Mutations in a nanobody against an unannotated Verrucomicrobiota protein

The surface this nanobody covers takes in the acidic amino terminus of its target, a helical stretch with exposed aromatic and acidic side chains, and a patch of leucines and prolines where that helix runs into a loop. The target is an unannotated protein from Verrucomicrobiota, or possibly one domain of it. All structures and outcomes here are computed predictions, and none has been tested in the laboratory.

Target sequence: MNVEENENIKQLLATNATLVQQKKALGWLADYCEESYILNLPPSTAALTALEKYAKKAKADAALKRRAAKLAKQYKLR

Starting nanobody: EVQLVESGGGLVRAGGSLRLSCAASLRSSGSRIYAYGWFRQDPGKEREFVAAIRYDGDVTSYPDSVKGRFTISKDNARNAVYLQMNNLKPEDTAVYYCAVSSYNRARDSFRFYWGQGTQVTVSS

Predicted structure:
Amino acid sequence: MNVEENENIKQLLATNATLVQQKKALGWLADYCEESYILNLPPSTAALTALEKYAKKAKADAALKRRAAKLAKQYKLR
Amino acid sequence: EVQLVESGGGLVRAGGSLRLSCAASLRSSGSRIYAYGWFRQDPGKEREFVAAIRYDGDVTSYPDSVKGRFTISKDNARNAVYLQMNNLKPEDTAVYYCAVSSYNRARDSFRFYWGQGTQVTVSS
């Protein structure tokens, strides 16, 4: 699972990622967080950090940033 | 596709111990296990989370109701997961289900699979 996690984190945060690539990567991370939640397992620190970084990007889509912030907040205090 | 077979249930007196086992068979290439879990269910109630362990590493989780009494473990070489249940109480009586979360790269999706369940009965 670490390979897919690393790929999606990299794609989410890449400076040259398109909006479509960002949506796909964020979608993967959302599914990963939900699966972790169902099993009461914490998402990785790297995944949570990536979501927080993305939420603070100056030049990213506002709706995607809000989604990333919600995911990070939901899993931050597990 | 993942198939799960549970075993090890039975009748035990309060304070006793049981060990549950579950073997997973992966039938499609490109699928890999993300995590194993155990859930339990009384008739007429929703399934209750009991334990989980990641396939990669040793991260585990338990609810307070079983923490300190139940231990989940795994053998990834055999795609197997176990639940050691100690100091059993009548409240632990339930059908116990093995669960597997699988990720398939071609479908880019997670899927849950459930076993058939094994009955655990704890008498006072």
């Amino acid at each position: 699972m670490n390979v897919e996690e690393n790929e999606n984190i990299k794609q989410l945060l890449a400076t040259n990622a398109t909006l479509v690539q960002q949506k796909k990567a964020l979608g993967w991370l959302a599914d990963y967080c939900e699966e972790s939640y169902i099993l009461n397992l914490p998402p990785s620190t790297a995944a949570l950090t990536a979501l927080e970084k993305y939420a603070k990007k100056a030049k990213a889509d506002a709706a995607l940033k809000r989604r990333a912030a919600k995911l990070a907040k939901q899993y931050k205090l597990r | 596709e993942v198939q799960l077979v549970e075993s090890g249930g039975g009748l035990v007196r309060a304070g006793g111990s049981l060990r549950l086992s579950c073997a997973a068979s992966l039938r499609s290439s490109g699928s890999r296990i993300y995590a194993y879990g155990w859930f339990r269910q009384d008739p007429g109630k929703e399934r209750e989370f009991v334990a989980a362990i990641r396939y990669d590493g040793d991260v585990t989780s338990y609810p307070d109701s079983v923490k300190g009494r139940f231990t989940i473990s795994k053998d990834n070489a055999r795609n197997a997961v176990y639940l050691q249940m100690n100091n059993l109480k009548p409240e632990d009586t339930a059908v116990y289900y093995c669960a597997v979360s699988s990720y398939n790269r071609a479908r880019d999706s997670f899927r849950f699979y459930w076993g058939q369940g094994t009955q655990v009965t704890v008498s006072s």

Residues are numbered sequentially along each chain, not by an antibody scheme. The starting binder meets the target with all three binding loops, CDR1, CDR2 and CDR3, and with part of its framework. Each step mutates the template, meaning the best design so far.

What happens with asparagine in place of the binder's Asp108? Predicted affinity holds level, and the template stays as it is. This CDR3 residue only grazes the target's Lys24 and Trp28, and asparagine does the same while also brushing Asp31. The negative charge seems to matter little at this edge of the interface.

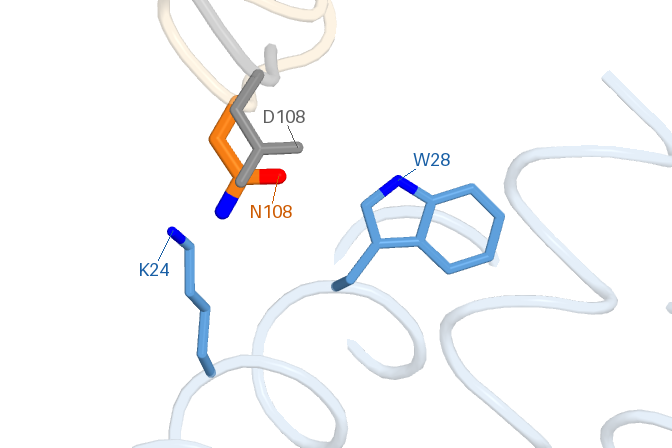
Asparagine (orange) in place of the binder's Asp108 (gray), with the target's Lys24 and Trp28 in blue. In every panel, a dashed line is a polar contact in that particular model; the description keeps to bonds found in a majority of the models.

How does the binder fare with leucine in place of Gly37 and threonine in place of Tyr103? The pair is predicted to destabilize the complex greatly and is dropped. In the template, Gly37 of CDR1 lies just within reach of the target's Leu39, while Tyr103 of CDR3 rests against the target's Met1, Glu4 and Trp28 and hydrogen-bonds to that tryptophan. The variant cannot be placed reliably on the target, so its contacts are unknown. Threonine may be too short to replace the ring, or leucine may crowd the space glycine leaves.

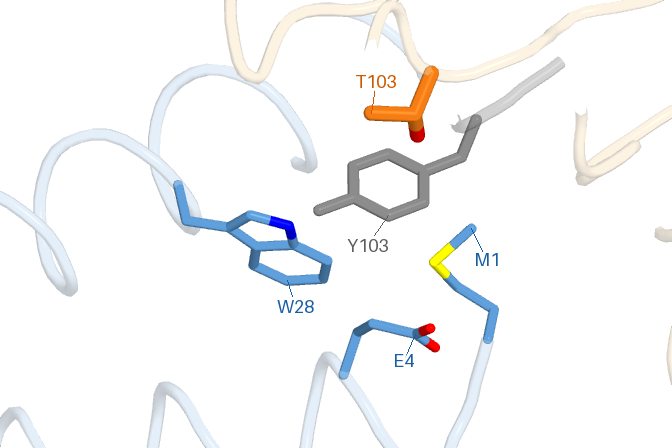
Threonine in place of Tyr103, with the variant overlaid on the template's pose beside the target's Met1, Glu4 and Trp28.

What does arginine in place of Ile53 do? It is predicted to be harmless but brings no gain, so the template stands. Either side chain at this CDR2 position makes only glancing contact with the target's Leu41, which may be why such different chemistry is tolerated. Several contacts rearrange elsewhere without a net effect.

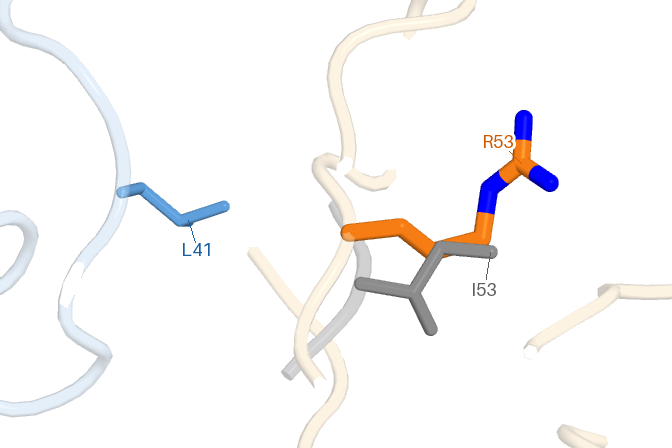
Arginine in place of Ile53, near the target's Leu41.

What follows from phenylalanine in place of Tyr34 in CDR1? Predicted affinity rises, and this variant becomes the template. Tyrosine lies against the target's Met1, Tyr32 and Glu35 and hydrogen-bonds to Ser36. Phenylalanine keeps that packing and gives up the bond, so the contacts alone do not explain the gain. Possibly the hydroxyl costs more to remove from water than its hydrogen bond repays.

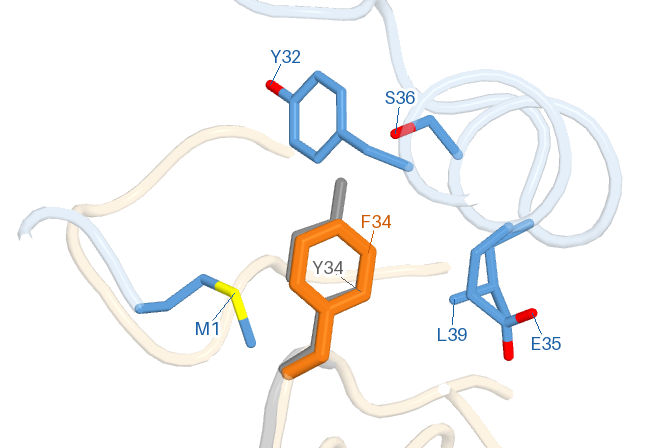
Phenylalanine in place of Tyr34, among the target's Met1, Tyr32, Glu35, Ser36 and Leu39.

What is the effect of valine in place of Ala52 together with leucine in place of Tyr103? Predicted affinity falls sharply, and neither mutation is kept. Valine in CDR2 meets the target's Leu39 and Leu41 as alanine does, but the binder's framework residues Phe39 and Phe49 lose their hold on Leu39. Leucine in CDR3 still reaches the target's Glu4 and Trp28, without the Met1 contact or the hydrogen bond. Extra bulk at 52, the missing ring at 103, or both could be responsible.

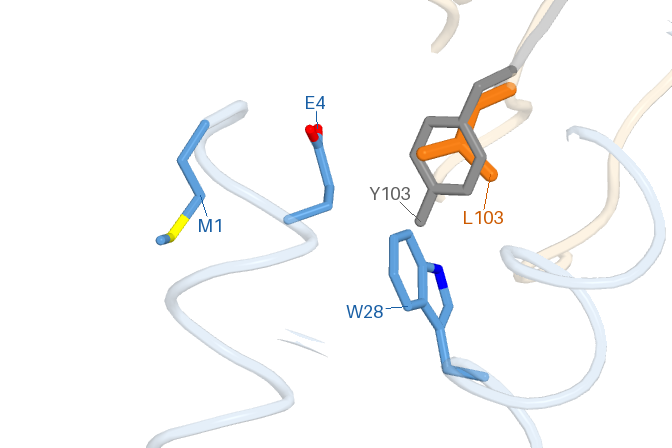
Leucine in place of Tyr103, with the target's Met1, Glu4 and Trp28.

How does the complex respond to arginine in place of Ser101 in CDR3? The mutation is predicted to weaken binding, so serine stays. Serine sits against the target's Glu35 and hydrogen-bonds to it. Arginine forms a salt bridge with Glu35 and a hydrogen bond to the backbone of the target's Asp31, but the binder's Phe34 and Phe110 come away from Glu35, and its Tyr103 loses the bond to Trp28. The long side chain appears to win its charge pair at the expense of its neighbours.

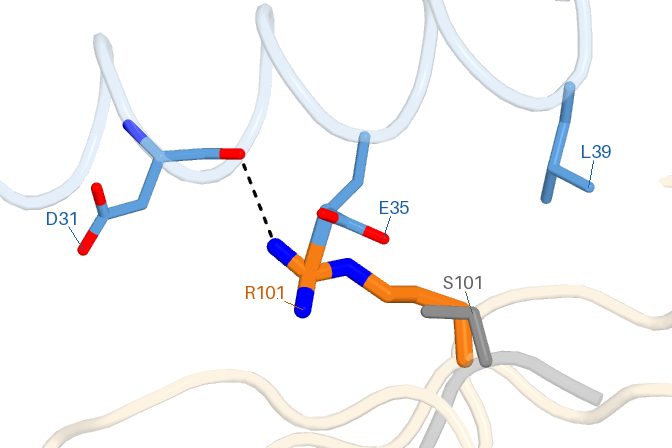
Arginine in place of Ser101, with the target's Asp31, Glu35 and Leu39.

What about arginine in place of Phe34, combined with valine in place of Ser101? This step is predicted to be harmful and is set aside. Arginine trades the ring's contacts with the target's Met1, Tyr32 and Glu35 for a hydrogen bond to Asn2 and contact with Trp28. Valine touches the target's Glu35 and Leu39 but has no hydroxyl to bond with the glutamate. Either loss could matter, and this step does not separate them.

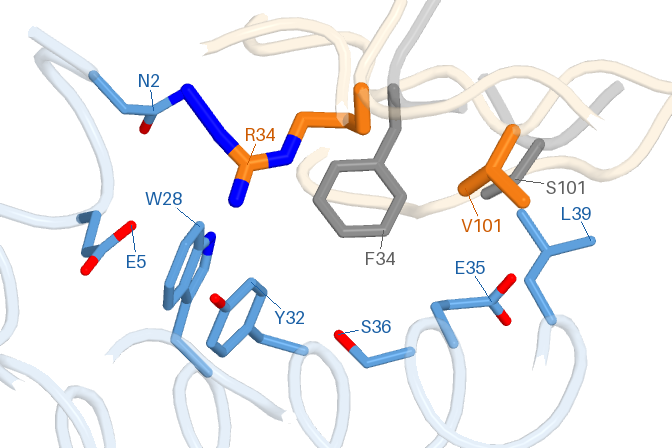
Arginine in place of Phe34 and valine in place of Ser101, with target residues including Asn2, Trp28, Tyr32, Glu35 and Leu39.

What comes of serine in place of Asp56 in CDR2? Predicted affinity is about the same, and the template is unchanged. In the template the aspartate only skims the target's Met1 and Asn2, and serine makes no lasting contact, so there seems to be little to lose.

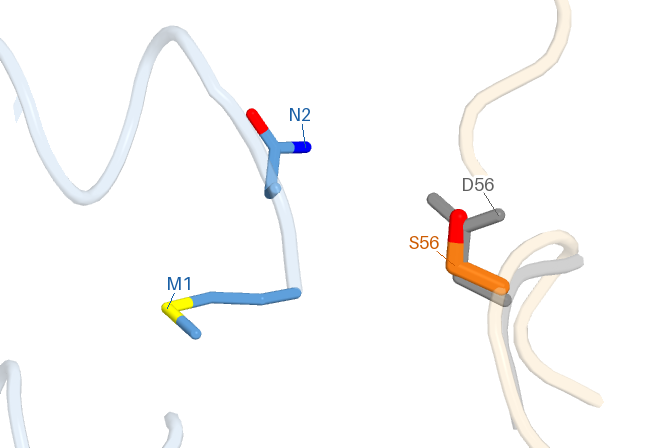
Serine in place of Asp56, near the target's Met1 and Asn2.

How does leucine do in place of Phe110 in CDR3? It is predicted to destabilize the complex and is not kept. The phenylalanine ring spans the target's Met1, Trp28, Asp31, Tyr32 and Glu35. Leucine retains the last three but no longer reaches Met1 or Trp28, and the binder's Tyr103 loses its hydrogen bond to Trp28. This suggests that the site needs the breadth of a ring as well as a nonpolar surface.

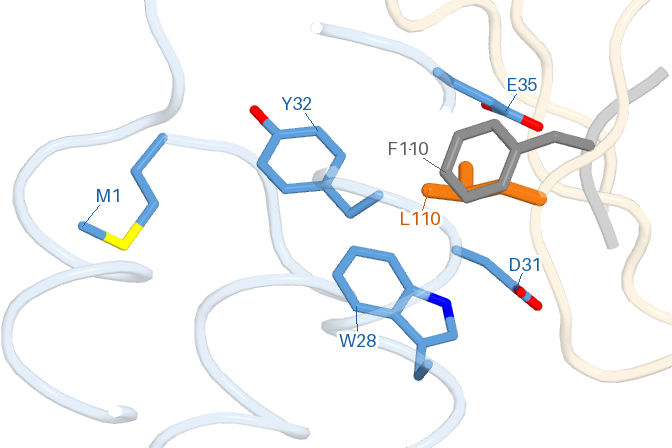
Leucine in place of Phe110, with the target's Met1, Trp28, Asp31, Tyr32 and Glu35.

What does valine in place of Ser101 do on its own? Predicted affinity falls, and the template keeps serine. Valine adds contact with the target's Leu39 but forfeits the hydrogen bond to Glu35, and the binder's Phe34 also slips off that glutamate. Taken with the arginine result, this points to a position suited to a small hydrogen-bond donor.

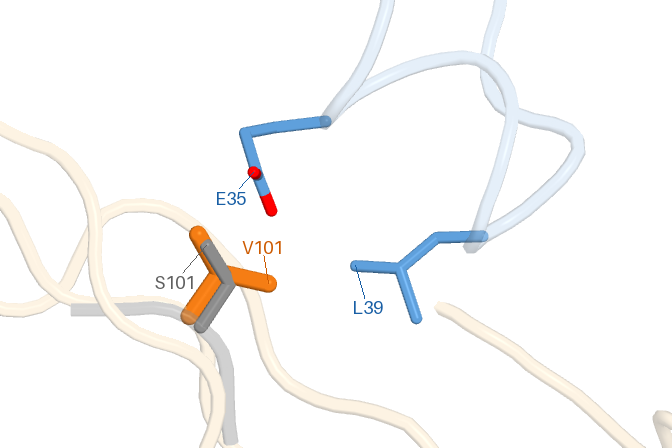
Valine in place of Ser101, beside the target's Glu35 and Leu39.

What happens with leucine in place of Arg111 in CDR3? The mutation is predicted to be neutral and is not carried forward. Both side chains merely brush the target's Glu35. Arginine forms no salt bridge there, which probably explains why its charge is dispensable.

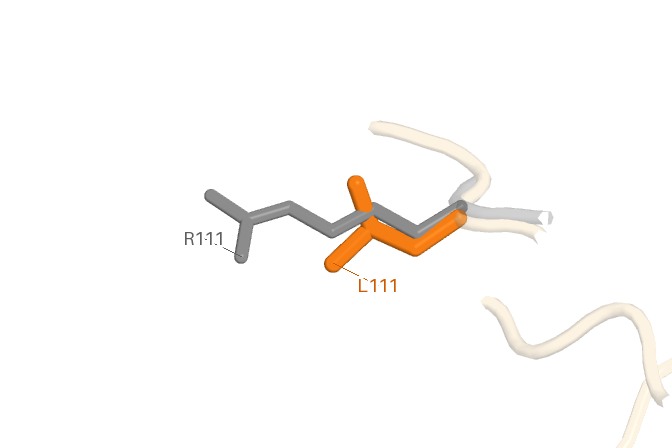
Leucine in place of Arg111, with no target residue near enough to be drawn.

How does the binder take tryptophan in place of Tyr36 in CDR1? Predicted binding hardly changes, and the template remains. Tyrosine has no consistent contact with the target, and the larger ring only just reaches the target's Leu39, apparently too lightly to count.

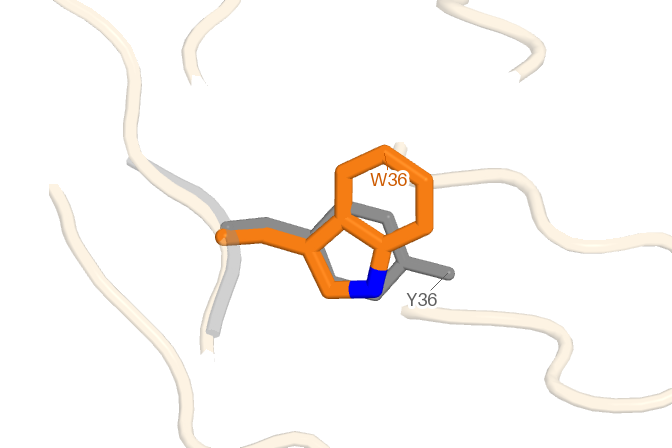
Tryptophan in place of Tyr36, with no target residue close enough to appear.

What is the result of valine in place of Phe110? It is predicted to weaken binding severely, so phenylalanine stays. Valine touches the target's Trp28 and Glu35 but loses Met1, Asp31 and Tyr32. The hydrogen bonds from the binder's Ser101 to Glu35 and from its Tyr103 to Trp28 also disappear. Valine is smaller than leucine and fares worse on the same template, consistent with a site that needs to be filled.

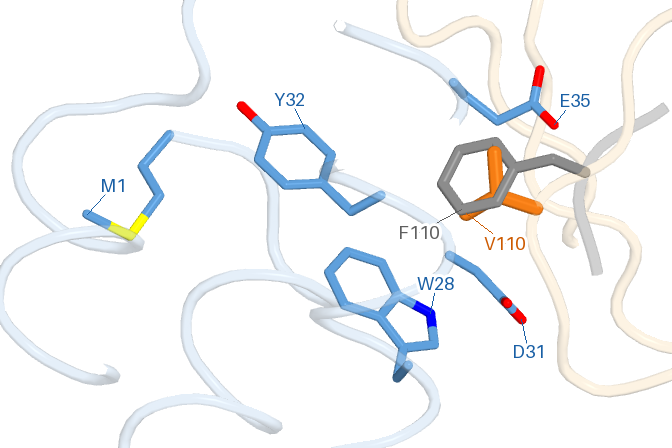
Valine in place of Phe110, with the target's Met1, Trp28, Asp31, Tyr32 and Glu35.

What does leucine in place of Phe112, also in CDR3, bring? It is predicted to stabilize the complex, and the variant becomes the template. Phenylalanine presses against the target's Ile38 and Leu39, whereas leucine only grazes these and Glu35. The binder's Ser61 also loses its packing against the target's Asn40. The contacts do not account for the gain, though a smaller side chain might let the loop settle more easily.

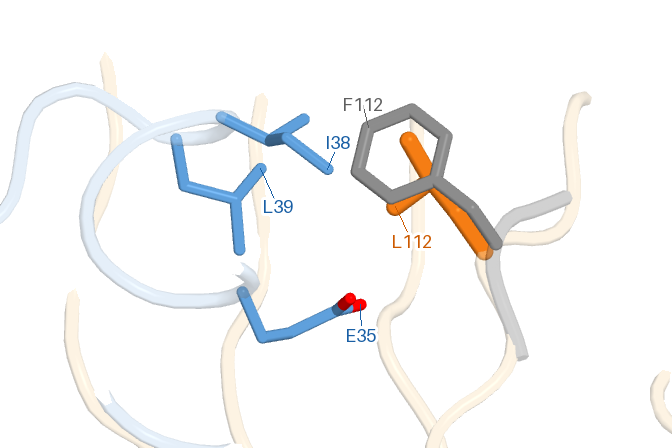
Leucine in place of Phe112, near the target's Glu35, Ile38 and Leu39.

What follows from tyrosine in place of Arg54 along with alanine in place of Ser102? Together they are predicted to strengthen binding, and both enter the template. Before this step, Arg54 of CDR2 hydrogen-bonds to the target's Tyr32. Tyrosine instead lies against the target's Leu41 and Pro42 and hydrogen-bonds to Ser36 and the Pro42 backbone. Elsewhere, the binder's Ser61 gains contact with Leu41, while its Tyr103 loses the bond to Trp28 and its Asp108 loses a salt bridge to the target's Lys24. Position 102 in CDR3 stays clear of the target either way. That makes the tyrosine the likelier contributor, but neither mutation is tested alone.

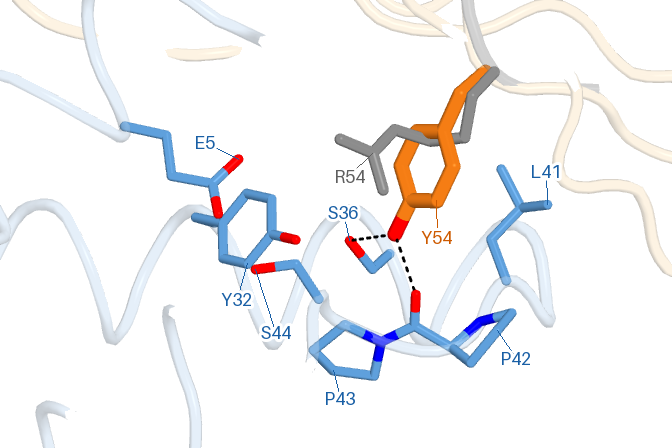
Tyrosine in place of Arg54, with target residues including Tyr32, Ser36, Leu41 and Pro42.

How does leucine in place of Phe110 fare on this newer template? Predicted affinity falls steeply, and the mutation is dropped. Leucine again keeps the target's Asp31, Tyr32 and Glu35 and loses Trp28. This time the salt bridge from the binder's Arg105 to the target's Glu4 goes too, which may contribute to the larger penalty.

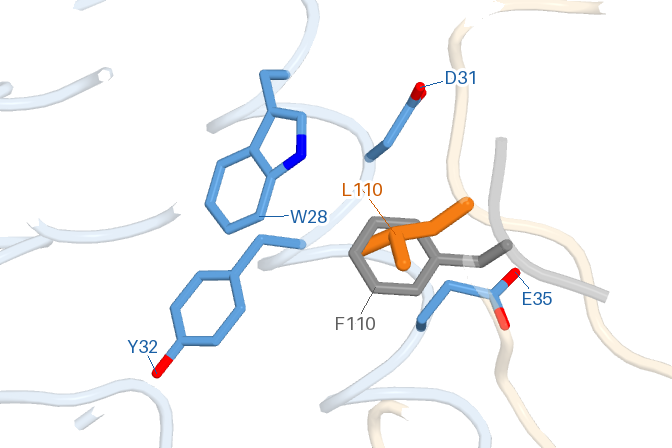
Leucine in place of Phe110, with the target's Trp28, Asp31, Tyr32 and Glu35.

What happens in CDR1 with serine in place of Arg32 and proline in place of Phe34? The combination is predicted to be very harmful, and the template stands. Serine reduces a salt bridge with the target's Glu4 to a hydrogen bond, and proline keeps contact with the target's Tyr32 but not Glu35. The binder's Tyr54 also loses its bond to Ser36 and its packing against Pro42. Proline restricts the backbone and may reshape the loop, though the lost charge could matter as well.

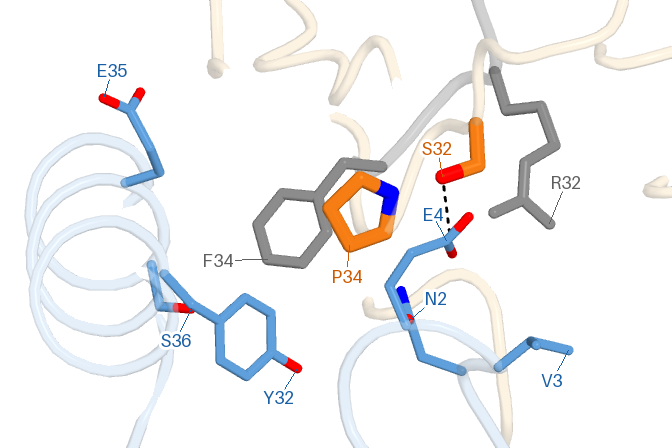
Serine in place of Arg32 and proline in place of Phe34, with target residues including Glu4, Tyr32, Glu35 and Ser36.

The best design overall carries phenylalanine in place of Tyr34, tyrosine in place of Arg54, alanine in place of Ser102 and leucine in place of Phe112. It is predicted to bind far better than the starting nanobody, and its interface is modelled with confidence.

Final nanobody: EVQLVESGGGLVRAGGSLRLSCAASLRSSGSRIFAYGWFRQDPGKEREFVAAIYYDGDVTSYPDSVKGRFTISKDNARNAVYLQMNNLKPEDTAVYYCAVSAYNRARDSFRLYWGQGTQVTVSS

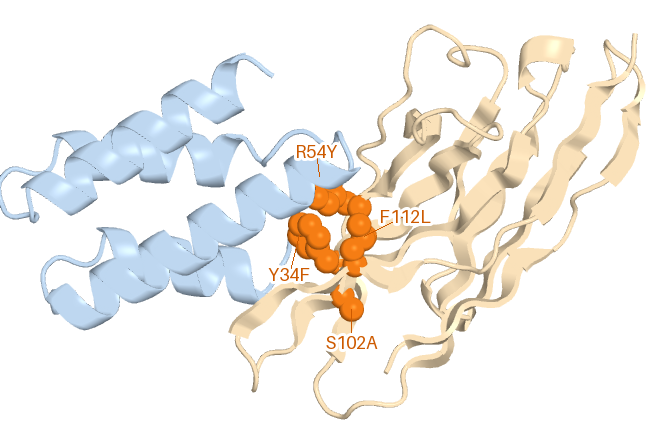
The whole final complex, with the target pale blue, the binder pale orange and the side chains that differ from the start as orange spheres.

Against this target, the predictions favor a binder that covers the helix from Trp28 to Glu35 with aromatic rings. That means phenylalanine at binder position 110, phenylalanine rather than tyrosine at 34, and a small serine at 101 to hydrogen-bond with the target's Glu35. Tyrosine at 103, against the target's Glu4 and Trp28, also looks worth keeping, although it is only ever replaced alongside another mutation. Toward the target's loop, the predictions favor tyrosine at 54, tested together with alanine at 102, and leucine over phenylalanine at 112. In the modelled complex, the binder's Arg32 and Arg105 pair with the acidic amino terminus, while its nonpolar Phe39, Phe49, Ala52 and Val59 cover the target's Leu39, Leu41 and Pro42.

The mutations tried at binder positions 36, 53, 56, 108 and 111 make little predicted difference. The predictions argue against smaller aliphatic side chains at 110 and against arginine or valine at 101. On the weaker evidence of paired mutations, they also discourage arginine or proline at 34, serine at 32, added bulk at 37 or 52, and removal of the ring at 103.